# A nanobody against a DUF4160 protein, round by round

Our target was a DUF4160 domain-containing protein from Burkholderiales, possibly a single domain of it: MKPKIAWVILNMPAVLPPFRAWRIVIYPNDHRPPHVHVLGVEEHARFELLCDLARVKLYSQKGFTLQQLRQLAAYLTRHIGQLCQQWENIHG

Our starting binder was this nanobody: QVQLQESGGGLVQPGGSLRLSCAASGSISNLFAIGWYRQVPGKERELVATIRRSGRTNFADSARGRFTISRGNAKNTVYLQMNNLKPEDTAVYYCWSLGGGPGSGGTWGQGTQVTVSS

Co-folded model of the target and the binder:
């Protein structure tokens, strides 16, 4: 269940492969409602997971263009079931 | 990928009942969620009811109190019991599922028509 501590620290708990250079993560201590963070060098977005609707909703962002946000939403939506399951595995 | 086949639709009078079934081609016990949407021509599909692997259910306001959802994991089937049907419930009802594994998105059945009229 717990990976080696050094490996986890170096890699952060990513829940999907990166989309381009942007990492998709769920933090263990985040609050509901279910959401994911998308992290780039200068970019940050939070998407709410609408698990019963199989959609995501942009909650906040900095540094992304509208086209990038549409591409991110499409990517996250393509994997929404995995994200929802991982949120529940972590926050439960 | 799970394939979904709906049955149980038909014509019913207002106040009547119908039971929809959705048979899955594979195990439903590992799906994150499975349930029902409906669509009236010219409108987007809307949620009716879902049941999660945990057993947690969610209902649209228009369905709450009149519809129930259940699953038979051994039969890989999900059921929608619709009571006190109204003309506004007339729609194509689609089974829908959401897997929990890699690359999982929503999967739709082909739909079954429910018509509520005198």
């Amino acid at each position: 269940m717990k990976p080696k501590i050094a490996w986890v620290i170096l890699n952060m708990p990513a829940v999907l492969p990166p989309f381009r250079a942007w990492r998709i993560v769920i933090y263990p201590n985040d609050h509901r409602p279910p959401h994911v963070h998308v992290l780039g060098v200068e970019e940050h977005a939070r998407f709410e997971l609408l698990c019963d609707l199989a959609r995501v909703k942009l909650y906040s962002q900095k540094g992304f263009t509208l086209q990038q946000l549409r591409q991110l939403a499409a990517y996250l939506t393509r994997h929404i079931g995995q994200l929802c399951q991982q949120w529940e595995n972590i926050h439960g | 990928q799970v394939q979904l086949q709906e049955s149980g639709g038909g014509l019913v009078q207002p106040g009547g009942s119908l039971r929809l079934s959705c048979a899955a081609s594979g195990s439903i016990s590992n799906l994150f969620a499975i349930g029902w949407y409906r669509q009236v021509p010219g409108k987007e599909r809307e949620l009716v009811a879902t049941i999660r692997r945990s057993g947690r259910t969610n209902f649209a306001d228009s369905a709450r109190g009149r519809f129930t959802i259940s699953r038979g994991n051994a039969k890989n089937t999900v059921y929608l019991q619709m009571n006190n049907l109204k003309p506004e419930d007339t729609a194509v009802y689609y089974c829908w599922s959401l897997g929990g594994g890699p690359g999982s998105g929503g999967t739709w059945g082909q739909g079954t028509q429910v018509t509520v009229s005198s």

Every structure and outcome here came from computational prediction, and none was tested experimentally. Residues are numbered sequentially along each chain, not by an antibody scheme.

The site was mostly helical, built from the target's Cys51 to Leu53 and its stretch from Thr77 to Glu88. The binder's Tyr37, Thr50 and Asn58 hydrogen-bonded to target Asp52, while CDR1 and CDR3 lay along the longer stretch. A script chose the substitutions, always applying them to the running best.

1. We began with R52F+G100S. The binder's Arg52, in CDR2, formed salt bridges with target Asp52 and Glu88, and its Gly100, in CDR3, grazed target Gly81, Gln82 and Gln85. The pair likely disfavored complex formation, strongly so in the prediction. No reliable pose emerged. Losing a positive charge between two acids was a plausible cause, though serine may have contributed.

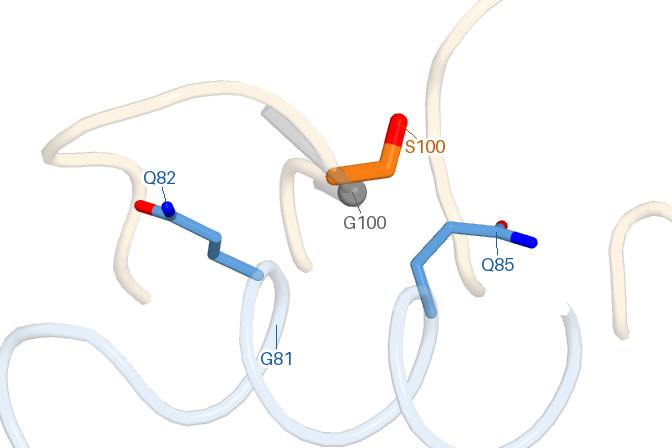
G100S near target Gly81, Gln82 and Gln85, with the old side chain gray, the new one orange and target residues blue. Only one of the repeated predictions is pictured each time, with dashes for its possible hydrogen bonds; the text follows the consensus of the predictions, so the two can differ.

2. Next came N30S+F32I, both in CDR1. Asn30 had no stable contact, while Phe32 rested against target Cys51, Cys84, Gln85 and Glu88. What the pair did, basically, was boost predicted binding, and it became the running best. Ser30 brushed target Gln85, and Ile32 kept only Cys84 and Gln85. The binder's Leu47 gained packing on target Asp52 and its Leu98 on target Cys51, while Asn58 lost its packing and CDR3 lost two backbone hydrogen bonds. Perhaps the smaller side chains let the binder settle differently.

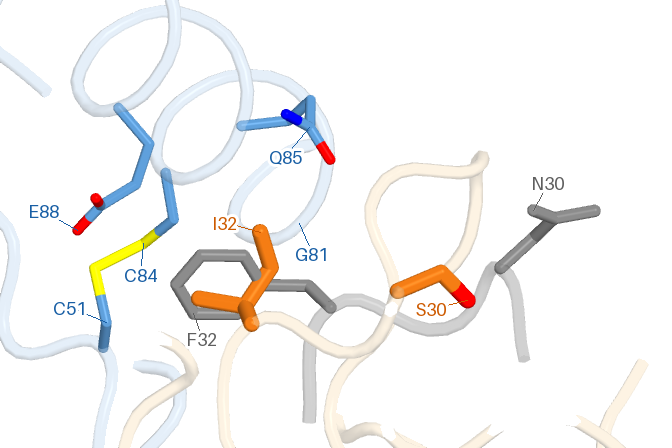
N30S+F32I with target Cys51, Gly81, Cys84, Gln85 and Glu88.

3. L98K replaced a CDR3 leucine that lay against target Cys51 and Gly81. If it was introduced, the prediction went, binding would weaken sharply. The variant had no trustworthy pose, probably because a charged lysine suited this nonpolar patch poorly.

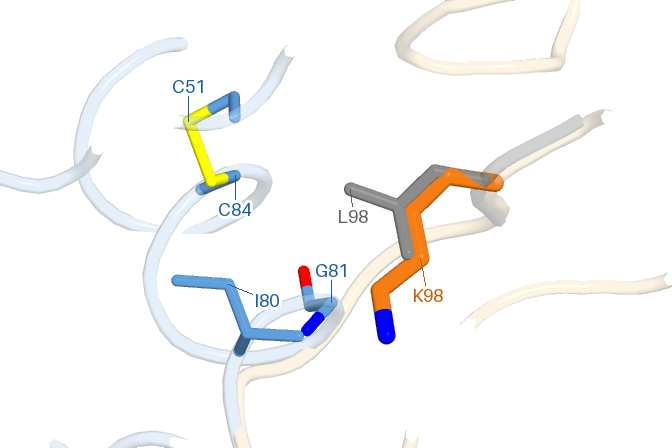
L98K overlaid on the earlier pose, with target Cys51, Ile80, Gly81 and Cys84.

4. R52Y+S104R changed the arginine bridging target Asp52 and Glu88, along with a CDR3 serine resting on target Arg78. The computed verdict was greatly reduced binding. No dependable pose was found. Tyrosine could not form the salt bridges, and Arg104 might have been repelled by the target's arginine, but this round could not separate the two.

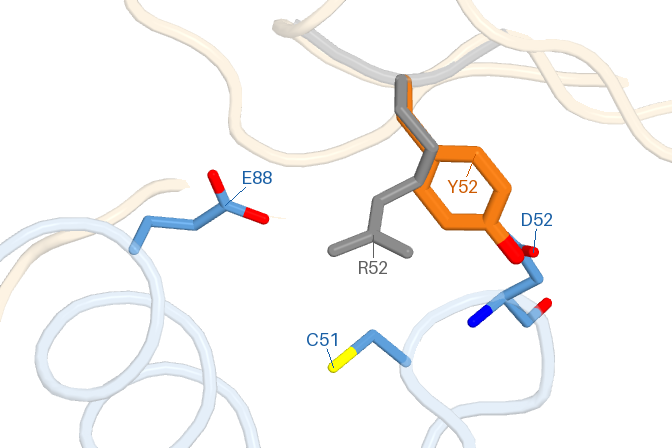
R52Y overlaid on the earlier pose, with target Cys51, Asp52 and Glu88.

5. R52F+R56K altered two CDR2 arginines, the bridging Arg52 and Arg56, which sat near the like-charged target Arg32. Relative to the running best, the pair made a poorer predicted binder. Phe52 leaned on target Asp52, Lys56 made no lasting contact, and the binder's Leu47 lost its packing. Any relief from repulsion apparently failed to cover the lost salt bridges.

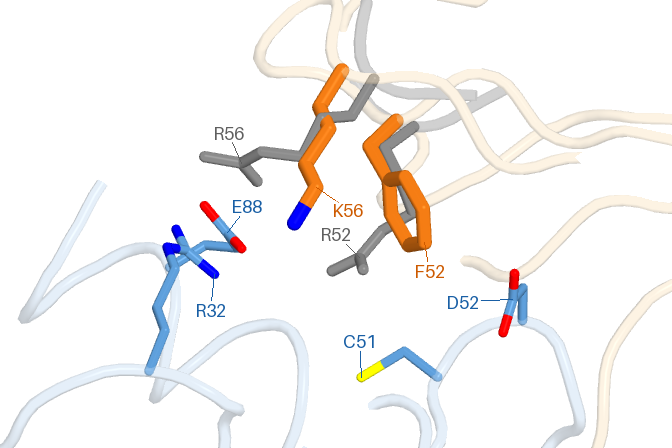
R52F+R56K with target Arg32, Cys51, Asp52 and Glu88.

6. R52Y on its own replaced the partner of target Asp52 and Glu88. Placed in the running best, it shifted modelled binding very unfavorably. No convincing pose remained. This one substitution was thus enough for a loss like that of round 4, presumably because a neutral ring could not balance two carboxylates.

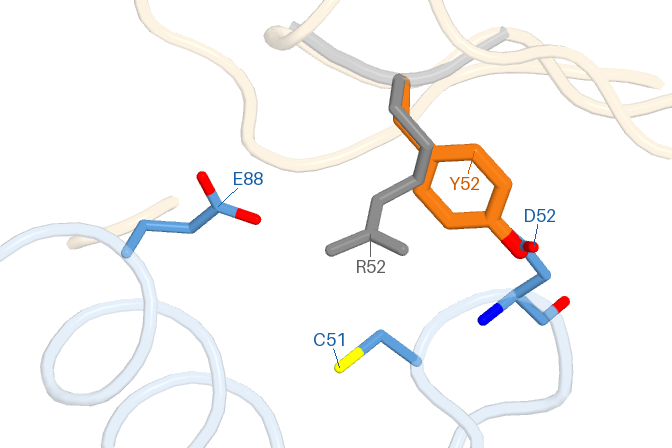
R52Y alone, overlaid on the earlier pose, with target Cys51, Asp52 and Glu88.

7. S30D+R52T changed the serine brushing target Gln85 and, again, the bridging arginine. The pair was predicted to disfavor complex formation. Asp30 still only brushed target Gln85, and Thr52 held no steady contact. Since a small residue also fell short at binder position 52, the missing charge looked a likelier explanation than bulk alone.

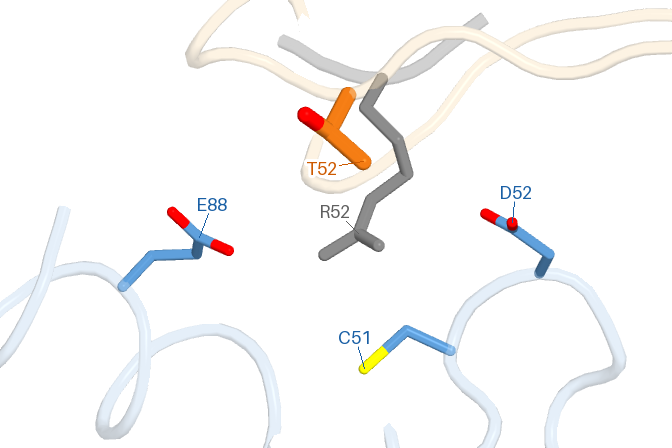
R52T with target Cys51, Asp52 and Glu88.

8. In A33N+S104W, the CDR1 alanine had just reached target Asp52, and the serine had rested on target Arg78. In essence, the pair cut predicted binding severely. The complex could not be placed with confidence. Tryptophan may have crowded the target's helix, or asparagine may have been too polar for its surroundings.

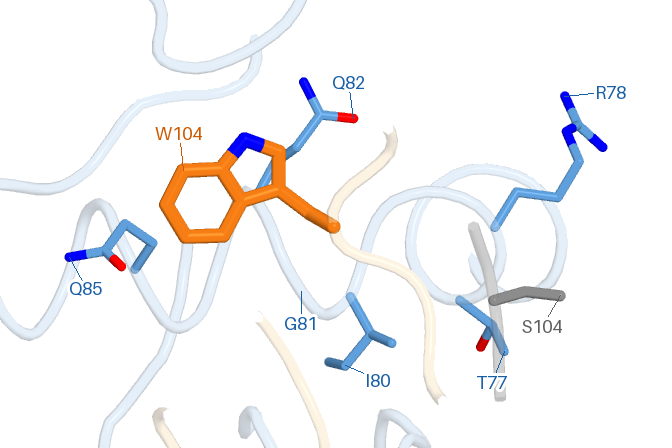
S104W overlaid on the earlier pose, with target Thr77, Arg78, Ile80, Gly81, Gln82 and Gln85.

9. G106E gave a side chain to a CDR3 glycine with no stable target contact. If it was introduced, binding was expected to improve greatly, and we carried it forward. Glu106 packed against target Ala54. The binder's Ser104 gained backbone hydrogen bonds with target Arg78 and Gly81, and its Arg53 a salt bridge with target Glu88. Glu106 formed no salt bridge itself, so the gain may have come from packing and from steadying a glycine-rich loop.

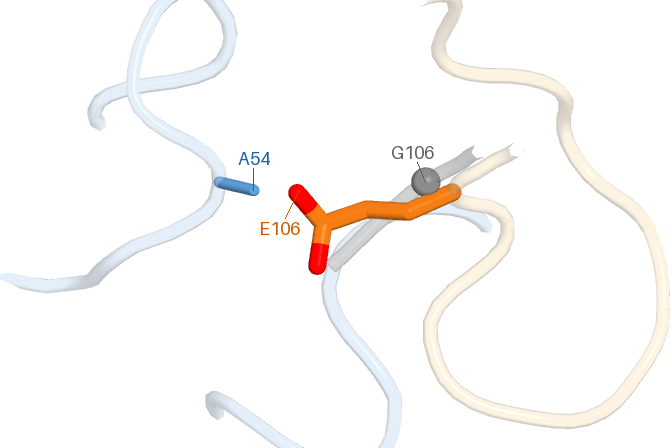
G106E with target Ala54.

10. I32M+S104R followed. Ile32 lay against target Gly81, Cys84 and Gln85, and Ser104 made those two backbone bonds. The verdict from the prediction was reduced binding. Met32 lost target Gly81, while Arg104 kept both bonds and added one to target Ala54's backbone. However, the binder's Arg52 and Arg53 both let go of target Glu88, and Arg53 of Gln85 too. Those losses probably outweighed the new bond.

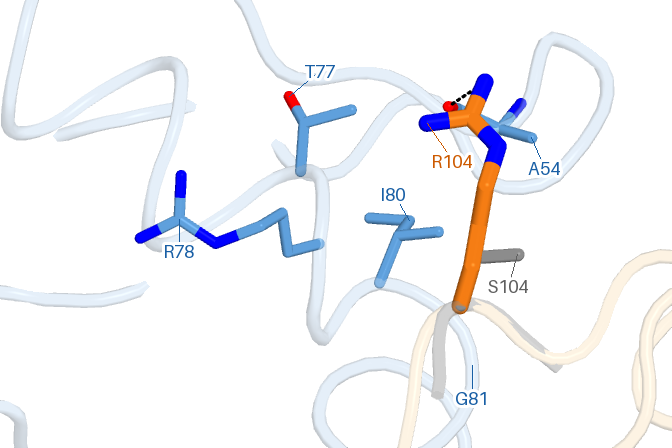
S104R with target Ala54, Thr77, Arg78, Ile80 and Gly81.

11. T50Y+G103H changed a CDR2 threonine that hydrogen-bonded to and packed on target Asp52, and a CDR3 glycine skimming target Arg78 and His79. Against the running best, this was a far poorer binder by prediction. It yielded no credible pose. Tyrosine may not have fitted among the residues surrounding the aspartate, though histidine could also have disturbed CDR3.

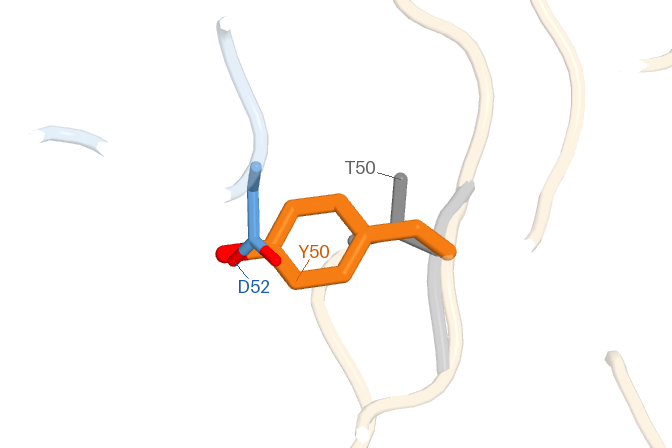
T50Y overlaid on the earlier pose, with target Asp52.

12. I32Y+R52F replaced the isoleucine on target Gly81, Cys84 and Gln85, and the bridging arginine. In the running best, the pair moved predicted binding far in the unfavorable direction. Tyr32 covered the same four target residues as the original phenylalanine, but Phe52 hardly met target Asp52. The binder's Thr50 lost its hold on that aspartate, and its Leu47 left target Leu53. Broader CDR1 contact seemingly could not offset the loosening around the aspartate.

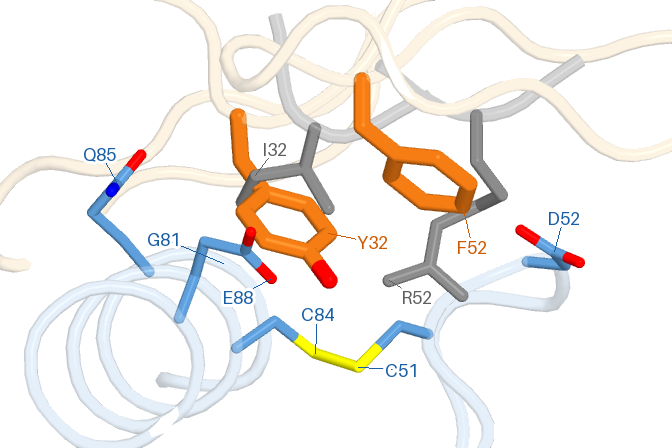
I32Y+R52F with target Cys51, Asp52, Gly81, Cys84, Gln85 and Glu88.

13. R52Y returned, now alongside Glu106, with the arginine still bridging target Asp52 and Glu88. It likely disfavored complex formation, according to the model. This time a pose survived, with Tyr52 packing on target Asp52 and hydrogen-bonding to its backbone, though the binder's Arg53 lost target Glu88. Glu106 may have cushioned the loss, but neutral contacts still seemed an inadequate replacement for salt bridges.

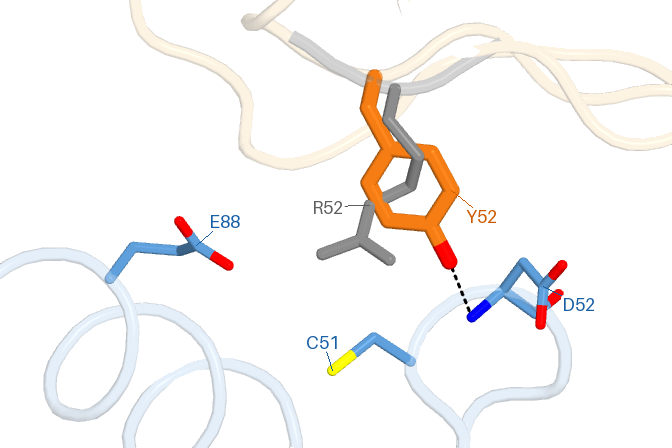
R52Y with target Cys51, Asp52 and Glu88.

14. W96L+G100F changed two CDR3 residues, a tryptophan lying against target Asp52 and the glycine grazing target Gly81, Gln82 and Gln85. What this did, basically, was reduce computed binding drastically. No pose was reliable. Leucine may have left a gap, or phenylalanine may have lacked room beside the helix.

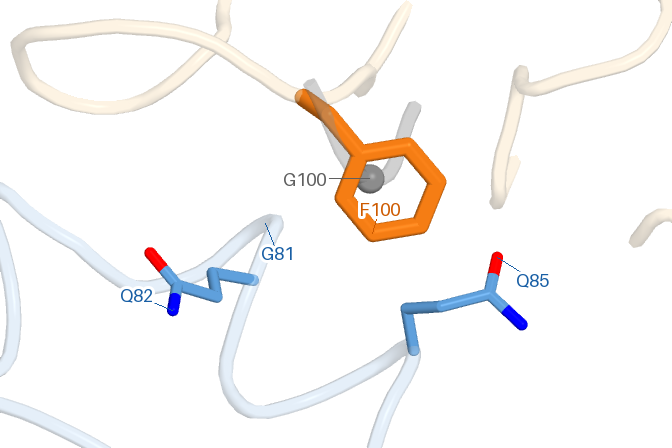
G100F with target Gly81, Gln82 and Gln85.

15. A33I+S104T enlarged the alanine just reaching target Asp52 and the serine whose backbone bonded to target Arg78 and Gly81. With both introduced, binding was predicted to improve, and this became the running best. Ile33 packed on target Cys51, while Thr104 kept both bonds and packed on target Arg78. The binder's Ser30 gained a backbone hydrogen bond to target Gln85, although Ile32, Leu47 and Arg53 each lost a contact. Added nonpolar surface plausibly filled spare room, but neither substitution was tested alone.

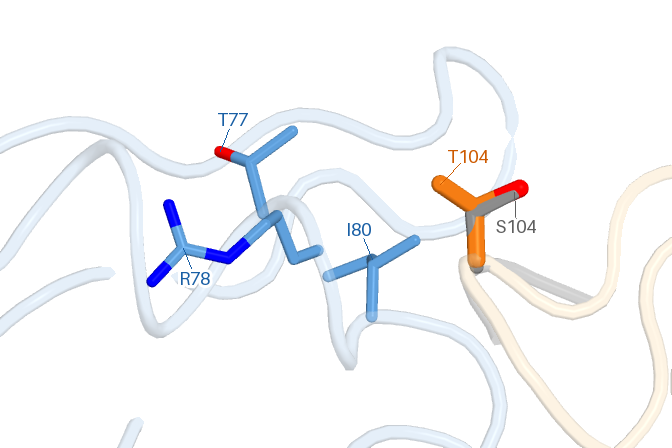
S104T with target Thr77, Arg78 and Ile80.

16. W96Y+G100E revisited the tryptophan on target Asp52 and the glycine beside target Gly81, Gln82 and Gln85. The modelled verdict was much reduced binding. Tyr96 only skimmed target Cys51, Asp52 and Ala54. Glu100 packed on target Gln85, but the binder's Ser30 lost its bond there. As in round 14, a smaller residue 96 or a larger residue 100 could have been responsible.

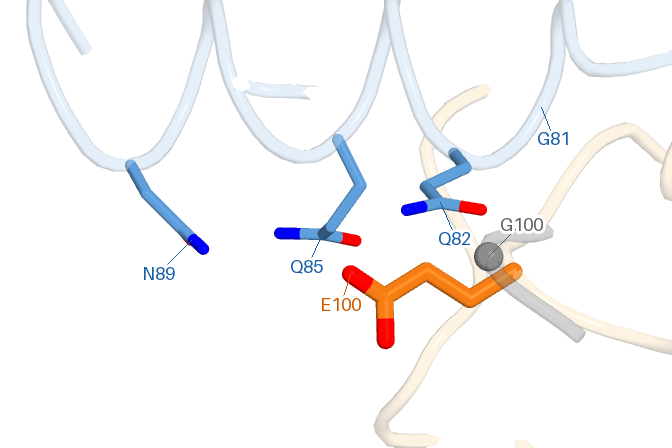
G100E with target Gly81, Gln82, Gln85 and Asn89.

17. S30V replaced the serine whose backbone hydrogen-bonded to target Gln85. Relative to the running best, it made a roughly equivalent predicted binder, so we kept serine. Val30 merely brushed target Gln85, suggesting that the bond contributed little.

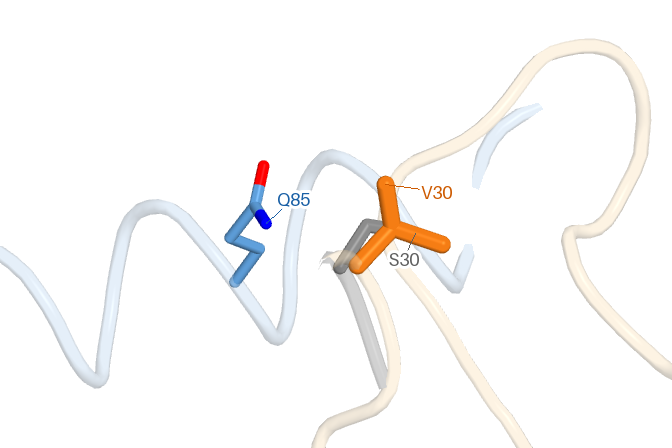
S30V with target Gln85.

18. I32V+G99H changed the isoleucine on target Cys84 and Gln85, and a CDR3 glycine lightly touching target Gly81 and Gln82. Placed in the running best, the pair left predicted binding about where it was, and was not kept. Both new residues preserved those contacts, which probably explained the tie, though the binder's Ser30 again lost its bond.

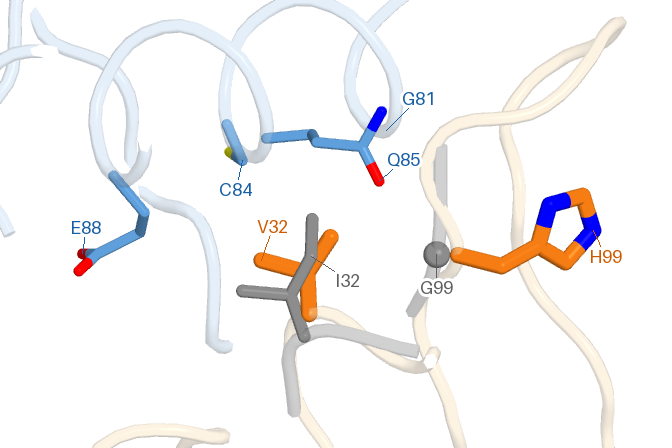
I32V+G99H with target Gly81, Cys84, Gln85 and Glu88.

The best design overall came from round 15. It carried N30S+F32I+A33I+S104T+G106E and was predicted, with a confidently modelled interface, to bind far better than the start: QVQLQESGGGLVQPGGSLRLSCAASGSISSLIIIGWYRQVPGKERELVATIRRSGRTNFADSARGRFTISRGNAKNTVYLQMNNLKPEDTAVYYCWSLGGGPGTGETWGQGTQVTVSS

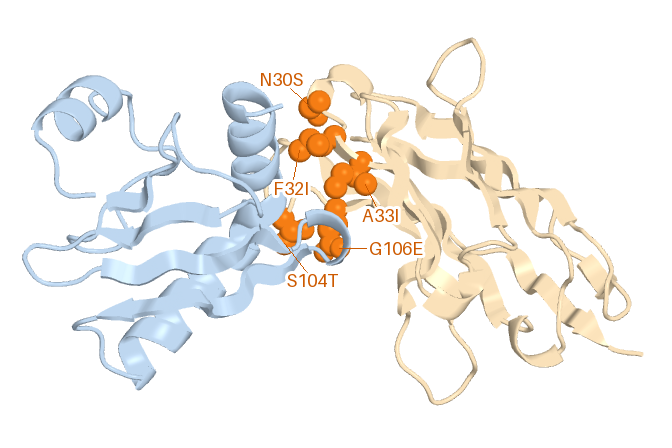
The final complex, with the target pale blue, the binder pale orange and side chains that differ from the start as orange spheres.

So what did this target want? The predictions favored arginine at binder position 52, bridging target Asp52 and Glu88; every variant without it fell behind. The binder's Tyr37, Thr50, Asn58 and Trp96 completed the surroundings of that aspartate. On the patch around target Cys51 and Cys84, they favored aliphatic side chains at binder positions 32, 33 and 98. In CDR3 they favored glutamate at 106, against target Ala54, and a small residue such as threonine at 104, its backbone bonded to target Arg78 and Gly81. Binder position 30 accepted serine or valine.

The clearest things to avoid, by prediction, were a neutral residue at binder position 52 and lysine at 98. Bulk at 50, 103 or 104, shrinking Trp96 and replacing Gly100 also looked unfavorable, but those were only tested in pairs.